The target is large ribosomal subunit protein uL24 from Candidatus Saccharibacteria: MKRIKTGDKVKIMTGSLKGKVAEVERLDGSRVYLKGIRQVERHYRATAYNQGGKRDVHLPIDISNVALLVDDKPTKVAYLINDTKKVRIAKLNKKEIK

The starting binder is an antibody Fv: VH: QVQLQQSGPGLVKPSGTLSLTCAVSGASISDGDYLSWVRQSPGRGLEWIGGIISEDIAFYSPSLKSRVTMSVDQPKNQFSLHLTSVTAADTAVYYCARRYGGPRYWGQGTLVTVSS VL: DIQLTQSPSSLSVSVGDRVTITCRASQADRDALAWYQQKPGKAPKLLLYAASKLQSGVPSRFSGSGSGTDFTLTISSLQPEDFATYYCQHHGLLWFFGGGTKVEIK

Modelled complex:
């Protein structure tokens, strides 16, 4: 089970984007795609072999570089198997996340 | 088959520290475990002492919170109870318990008597 | 904190009787209620969890019902081995136990 899930609110903890808060749009392995973060439009020039155009590019941030926010504060996560499913417990407030 | 085996002294002097250990066999202590201690005074009901999810997250009964700590020794696959400043009121049978989803597993019980 | 009130505190019954034990929680919670059987000198034995789910190896004469704050353990036809003390437990991150119900021979 990953500590970060789609829909979580996170804070970027490193790099030029440090301190920015965003919602997780999706995950791909250790890569986290944040809504409105590192989303850019690239223009490809026309060549003899194809027509130019535009493309939307969404670059990820590594999961190790984001902090999960609960009550707008960073928290680490512990896990508990509740009946038949694994749930996340926020260390900050000792409550289930989500 | 998961089994919980308790160990520790059955006699503790007043003002001393009660220390018990619970060894888990048949499964490894891991994420998702809830490891707990419960006591029962002679002829009385069950009283929850506390539970631990990880070394950093423990929950304790409010009445015992100031005197109790719990720990996990993951290499030895064991967890422990420490209760300080004991009095005769702490005389009870002490049980360790493990919850992993629906099932609960209980130790055999240890009678601890607080007496001079 | 959740207070659990078990009723009755004791029962005097005969083999074959239908036994009903109630457990009332002071507040509702998302986590479910468990029932235990305990015989003298032994650790508690889990009978039911999640209010009504029967633990493996427990006879089908044991059943549980209820939700919210009111829960019931039923033994449909008491057997000689069922004379024991029964406890309800509310579980989650904190554990709370009822006061117990002693079921004894009439």
């Amino acid at each position: 089970m990953k500590r970060i899930k789609t829909g979580d609110k996170v804070k970027i903890m490193t790099g030029s984007l440090k301190g920015k808060v965003a919602e997780v749009e999706r995950l791909d392995g250790s890569r986290v795609y944040l809504k409105g973060i590192r989303q850019v439009e690239r223009h490809y020039r026309a060549t003899a072999y194809n027509q130019g155009g535009k493309r939307d590019v969404h670059l990820p941030i590594d999961i190790s570089n984001v902090a999960l926010l609960v009550d707008d504060k960073p928290t680490k996560v512990a896990y508990l198997i509740n009946d038949t499913k694994k749930v996340r417990i926020a260390k900050l407030n000792k409550k289930e996340i989500k | 088959q998961v089994q919980l085996q308790q160990s520790g002294p059955g006699l503790v002097k007043p003002s001393g520290t009660l220390s018990l250990t619970c060894a888990v066999s048949g499964a490894s202590i891991s994420d998702g475990d809830y490891l707990s201690w419960v006591r029962q005074s002679p002829g009385r009901g069950l009283e929850w002492i506390g539970g631990i999810i990880s070394e950093d997250i423990a929950f304790y009964s409010p009445s015992l919170k100031s005197r109790v700590t719990m720990s996990v020794d993951q290499p030895k696959n064991q967890f422990s109870l420490h209760l300080t400043s004991v009095t005769a009121a702490d005389t009870a049978v002490y049980y360790c318990a493990r919850r992993y989803g629906g099932p609960r597993y209980w130790g055999q019980g240890t009678l601890v008597t607080v007496s001079s | 904190d959740i207070q659990l009130t078990q009723s009755p505190s004791s029962l005097s019954v005969s083999v074959g009787d239908r036994v009903t034990i109630t457990c009332r929680a002071s507040q509702a919670d998302r986590d479910a209620l468990a029932w235990y059987q305990q015989k003298p000198g032994k650790a508690p034995k889990l009978l039911l969890y999640a209010a009504s789910k029967l633990q493996s190896g427990v006879p089908s004469r044991f059943s549980g019902s209820g939700s919210g704050t009111d829960f019931t353990l039923t033994i449909s036809s008491l057997q000689p081995e069922d004379f024991a003390t029964y406890y309800c437990q509310h579980h989650g991150l904190l554990w709370f136990f009822g006061g117990g119900t002693k079921v004894e021979i009439k």

The site comprises target strand residues Ala78 to Ile81, Ile89, Lys94 and Glu96, and loop residues Asn82 to Thr84 and Lys91. Binder residues are marked heavy or light and numbered sequentially along each chain; all others are the target's. Every structure and outcome here is computed, and none is measured. Each round is compared with the template, the best design so far.

Heavy Ile57 in CDR-H2 rests against Lys91, and heavy Gly102 in CDR-H3 grazes Asp83. What does heavy I57G/G102W do?

Result: Predicted affinity decreases, and no reliable pose emerges. Lost packing or crowding by tryptophan could be responsible, but the pair cannot be separated.

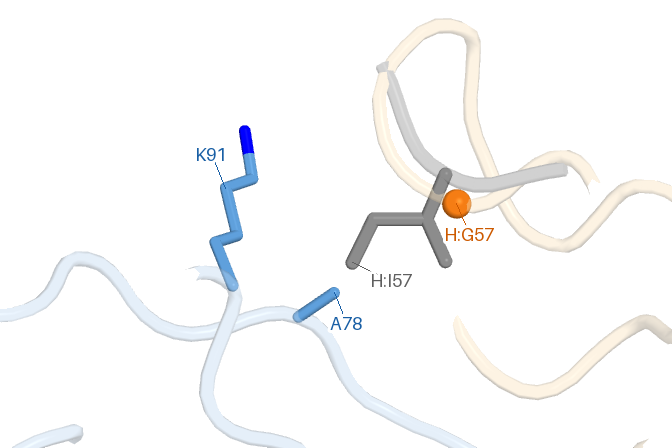
Heavy I57G laid onto the template's pose near Ala78 and Lys91, with the old side chain gray, the new orange and target residues blue. Here and below, any dashes link polar atoms that lie close in one sampled model; only those that persist from model to model count as bonds in the text.

What about heavy I57V alone, shortening the side chain against Lys91?

Result: Computed binding goes up, and this becomes the template. Valine keeps the contact, heavy Asp56 now packs against Lys91 too, and heavy Gly32 gains a backbone hydrogen bond with Tyr79. A smaller branched residue may let the loops settle closer.

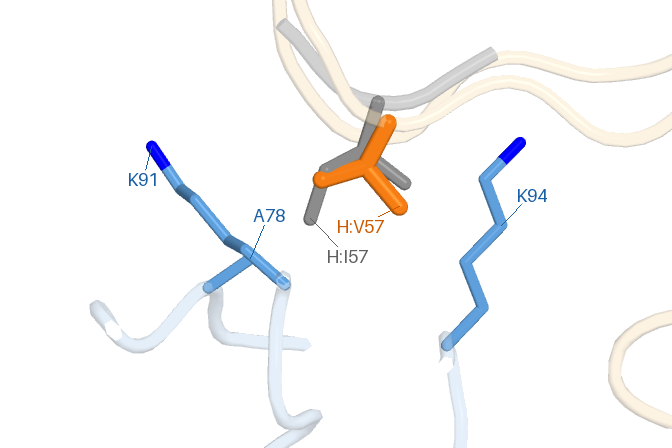
Heavy I57V with Ala78, Lys91 and Lys94.

Light Ala32 in CDR-L1 has no lasting target contact. How does light A32Y fare?

Result: The substitution is computed to be unfavorable and is dropped. Tyrosine lies against Asn82 and hydrogen-bonds to it, but heavy Tyr34 loses its packing on Leu80. The gain may not repay that hydrophobic loss.

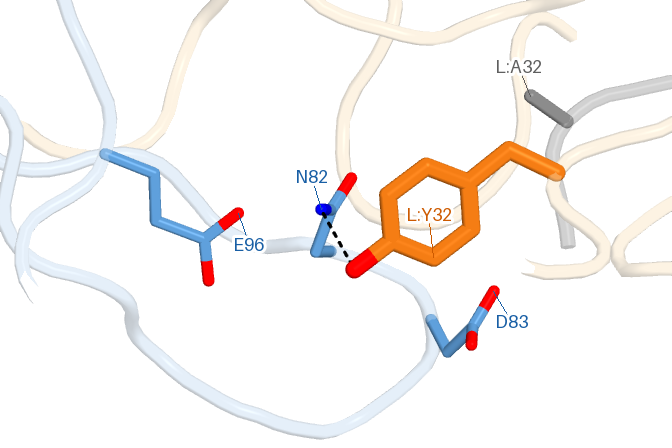
Light A32Y with Asn82, Asp83 and Glu96.

Light Tyr49, a framework residue, brushes Asp83. What follows from light Y49I?

Result: It is expected to hurt, so tyrosine stays. Isoleucine brushes Asp83 too, leaving the contacts uninformative, though a wholly nonpolar residue may be a poorer neighbor for a carboxylate.

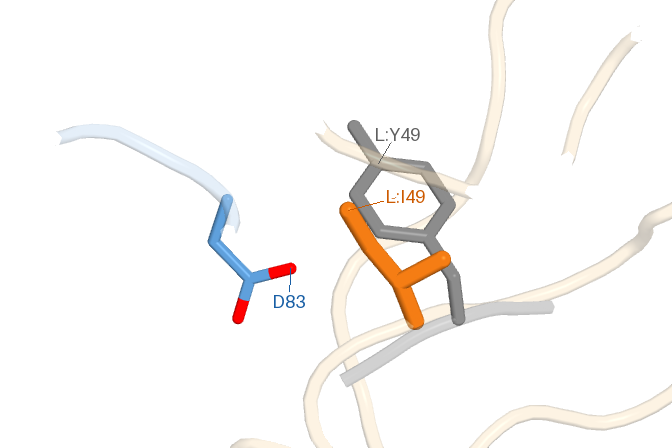
Light Y49I with Asp83.

In CDR-H1, heavy Gly32 hydrogen-bonds backbone to backbone with Tyr79 and Ile81, while heavy Tyr34 leans on Leu80. What happens with heavy G32W/Y34L?

Result: Predicted affinity decreases sharply, with no trustworthy pose, and the template stands. Backbone pairing requires a close approach that tryptophan may obstruct, although losing the tyrosine ring could matter as much.

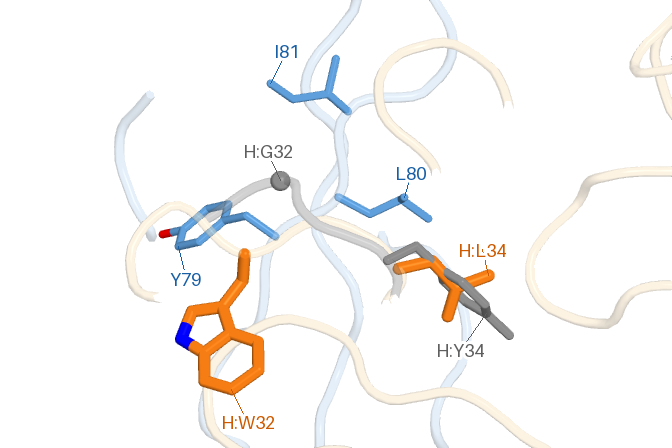
Heavy G32W/Y34L laid onto the template's pose near Tyr79, Leu80 and Ile81.

Light Leu93 in CDR-L3 sits against Ile89. How does the larger side chain of light L93W compare?

Result: It is far inferior by the score, and the complex cannot be placed with confidence. Leucine stays, probably filling a hydrophobic space too tight for an indole ring.

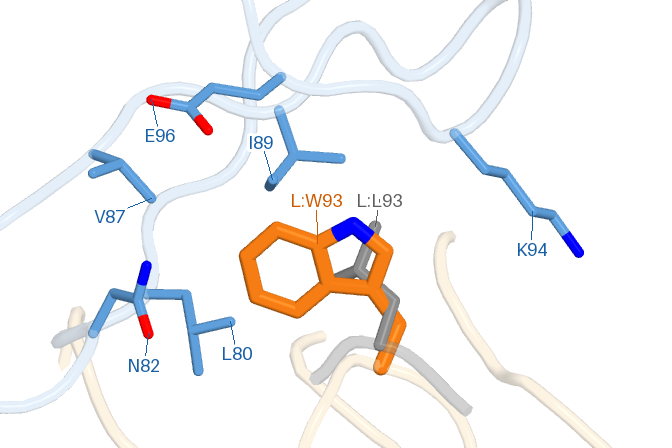
Light L93W with Leu80, Asn82, Val87, Ile89, Lys94 and Glu96.

In CDR-H2, heavy Glu55 makes no persistent contact, and heavy Phe59 lies against Lys94. What comes of heavy E55D/F59Y?

Result: Predicted affinity increases, and both substitutions enter the template. Heavy Asp55 still makes no lasting contact, while heavy Tyr59 keeps the packing and adds a hydrogen bond to the Lys94 backbone. The hydroxyl is a plausible cause, but neither change is tested alone.

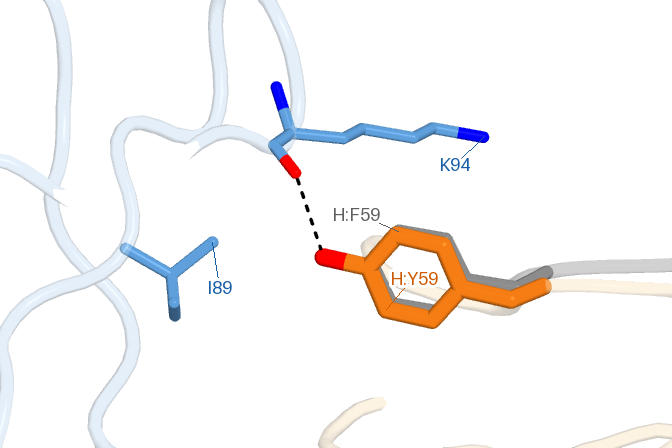
Heavy F59Y with Ile89 and Lys94.

Heavy Tyr100 in CDR-H3 packs against Ile81. What is the effect of heavy Y100R?

Result: The change is computed to be favorable and is carried forward. Arginine still lies against Ile81, presumably through its aliphatic stem, and heavy Val57 now reaches Lys94. No new salt bridge appears, so the benefit may come from a subtle reseating.

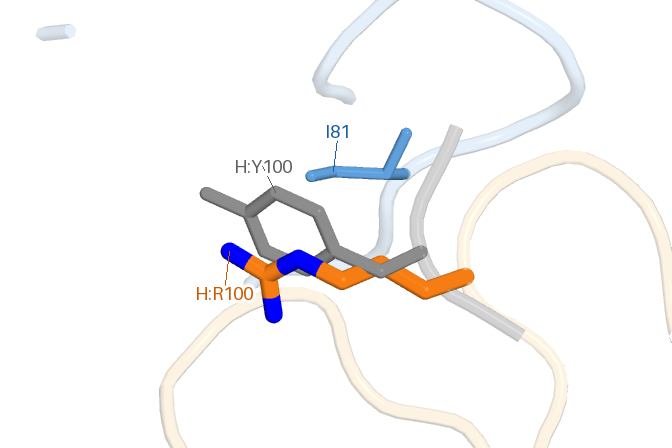
Heavy Y100R with Ile81.

Light His91 in CDR-L3 only skims Asp83. Where does light H91N lead?

Result: Computed binding goes up, and asparagine joins the template. It hydrogen-bonds to Asp83, and light Asp31 comes to rest against Thr84. The compact amide seems better placed than the ring to donate to the carboxylate.

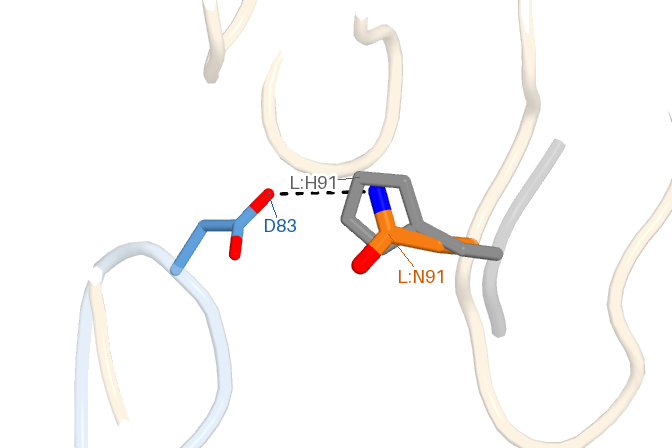
Light H91N with Asp83.

Light Ala32 still has no stable contact. What does light A32Y do on the present template?

Result: Predicted affinity is about unchanged, and alanine stays. This time tyrosine merely grazes Asn82 and Glu96, and the Leu80 packing survives. Its effect seems to depend on its surroundings, though neither attempt brings a gain.

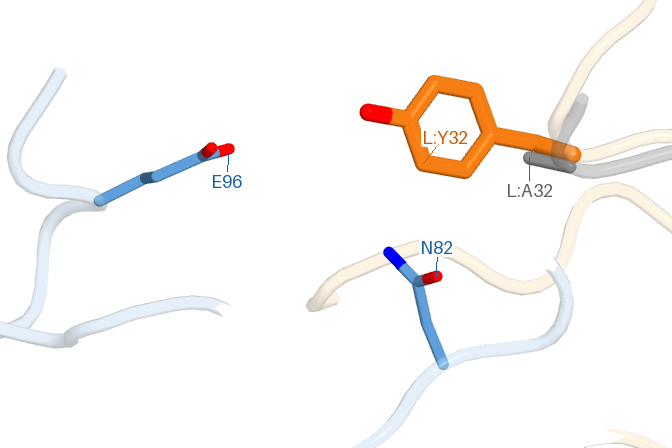
Light A32Y with Asn82 and Glu96.

Heavy Gly101 in CDR-H3 pairs with the Ile81 backbone, and light Asn91 hydrogen-bonds to Asp83. What about heavy G101K/light N91D?

Result: Computed binding goes down steeply, and the pair is discarded. Lysine lies against Ile81 and Asp83, but both original hydrogen bonds vanish. Heavy Arg99 also loses its packing on Asn82, heavy Arg100 on Ile81, and light Asp31 on Thr84. Lysine may displace the loop, and the new aspartate may repel Asp83; their shares are unknown.

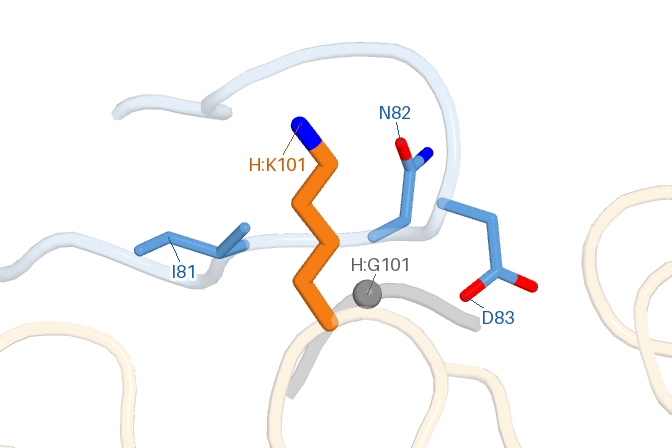
Heavy G101K with Ile81, Asn82 and Asp83.

Heavy Ile53 in CDR-H2 nestles against Ala78 and Ile89. How does its isomer perform in heavy I53L?

Result: The two are level by the score, so isoleucine remains. Leucine touches Leu80 and Ile89. Heavy Asp55 takes over the Lys91 packing and salt bridge from heavy Asp56 and also meets Ala78. These look like even trades.

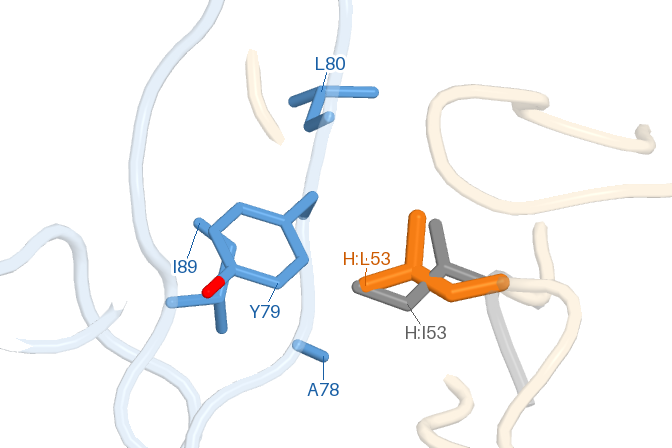
Heavy I53L with Ala78, Tyr79, Leu80 and Ile89.

Light Arg30 in CDR-L1 begins with a salt bridge to Glu96 but has no steady partner in the current template. What does light R30I do?

Result: Computed binding holds about steady, and the substitution is not kept. Isoleucine finds no partner either, suggesting that this position now contributes little.

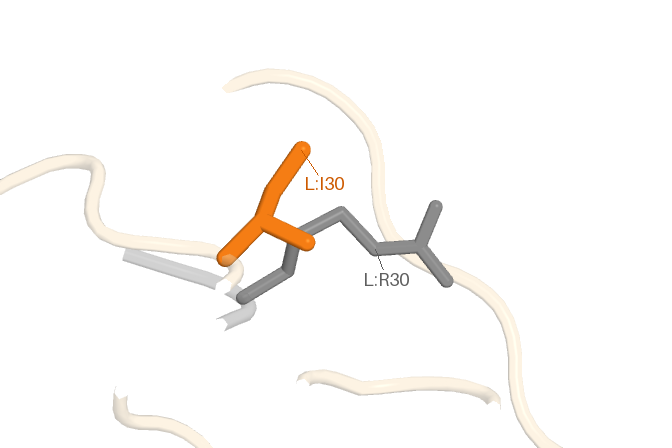
Light R30I, with no target residue close enough to draw.

Light Asp31 in CDR-L1 rests on Thr84. What happens when light D31E lengthens it?

Result: It is expected to make little difference, and aspartate stays. Glutamate keeps the packing and adds a hydrogen bond to Thr84, which may only offset the cost of shedding water and ordering a longer side chain.

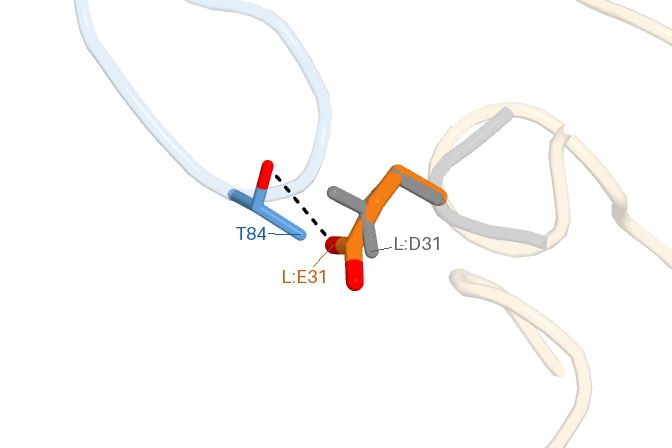
Light D31E with Thr84.

Heavy Asp56 in CDR-H2 both packs against Lys91 and forms a salt bridge with it. How does heavy D56E fare?

Result: Predicted affinity hardly moves, and the template stands. Glutamate keeps the salt bridge without the packing, so charge probably matters more than length.

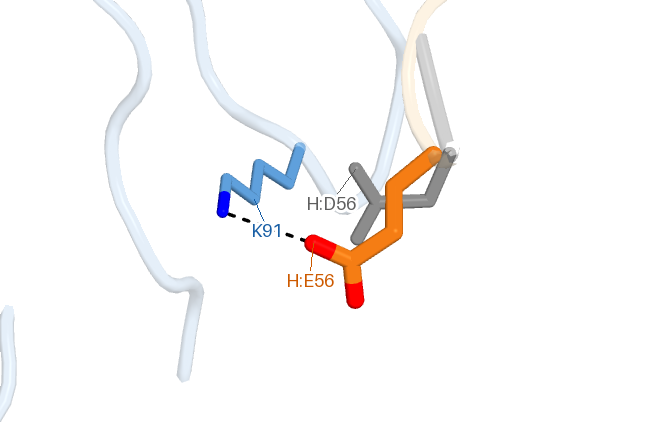
Heavy D56E with Lys91.

The best design carries heavy E55D/I57V/F59Y/Y100R and light H91N. It has a confidently modelled interface and is far superior to the start by the score: VH: QVQLQQSGPGLVKPSGTLSLTCAVSGASISDGDYLSWVRQSPGRGLEWIGGIISDDVAYYSPSLKSRVTMSVDQPKNQFSLHLTSVTAADTAVYYCARRRGGPRYWGQGTLVTVSS VL: DIQLTQSPSSLSVSVGDRVTITCRASQADRDALAWYQQKPGKAPKLLLYAASKLQSGVPSRFSGSGSGTDFTLTISSLQPEDFATYYCQHNGLLWFFGGGTKVEIK

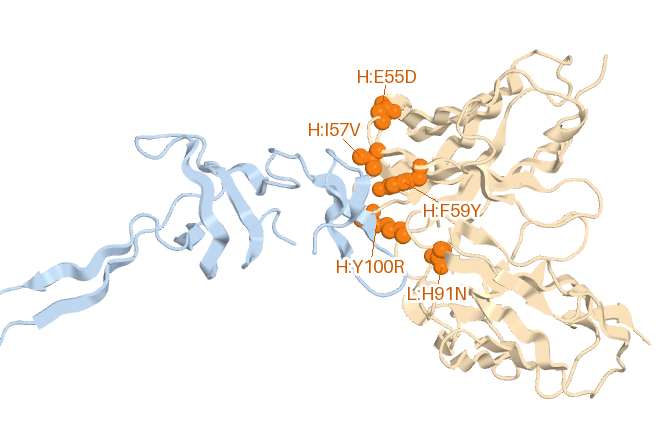
The final complex, target pale blue and binder pale orange, with side chains that differ from the start as orange spheres.

What, then, does this target want? The predictions favor backbone pairing with Tyr79 and Ile81, supplied by heavy Gly32 and Gly101. Around this, they favor well-fitted hydrophobic contacts: heavy Tyr34 on Leu80, an aliphatic residue at heavy 53 by Ile89, and leucine over tryptophan at light 93. Heavy Arg100 is preferred to tyrosine against Ile81.

At Lys91 and Lys94, the favored arrangement is an acid at heavy 56, a compact valine at heavy 57, a backbone hydrogen bond from heavy Ala58, and a ring with a hydroxyl at heavy 59. Asp83 is well served by a neutral donor at light 91, with light Tyr49 alongside and a salt bridge from heavy Arg104.

The predictions argue against bulk at light 93 and isoleucine at light 49. Less certainly, since the evidence comes from paired substitutions, they warn against enlarging heavy glycines 32, 101 and 102 or placing an acid beside Asp83. The changes tried at light 30 to 32 bring no predicted gain, even when they add a hydrogen bond.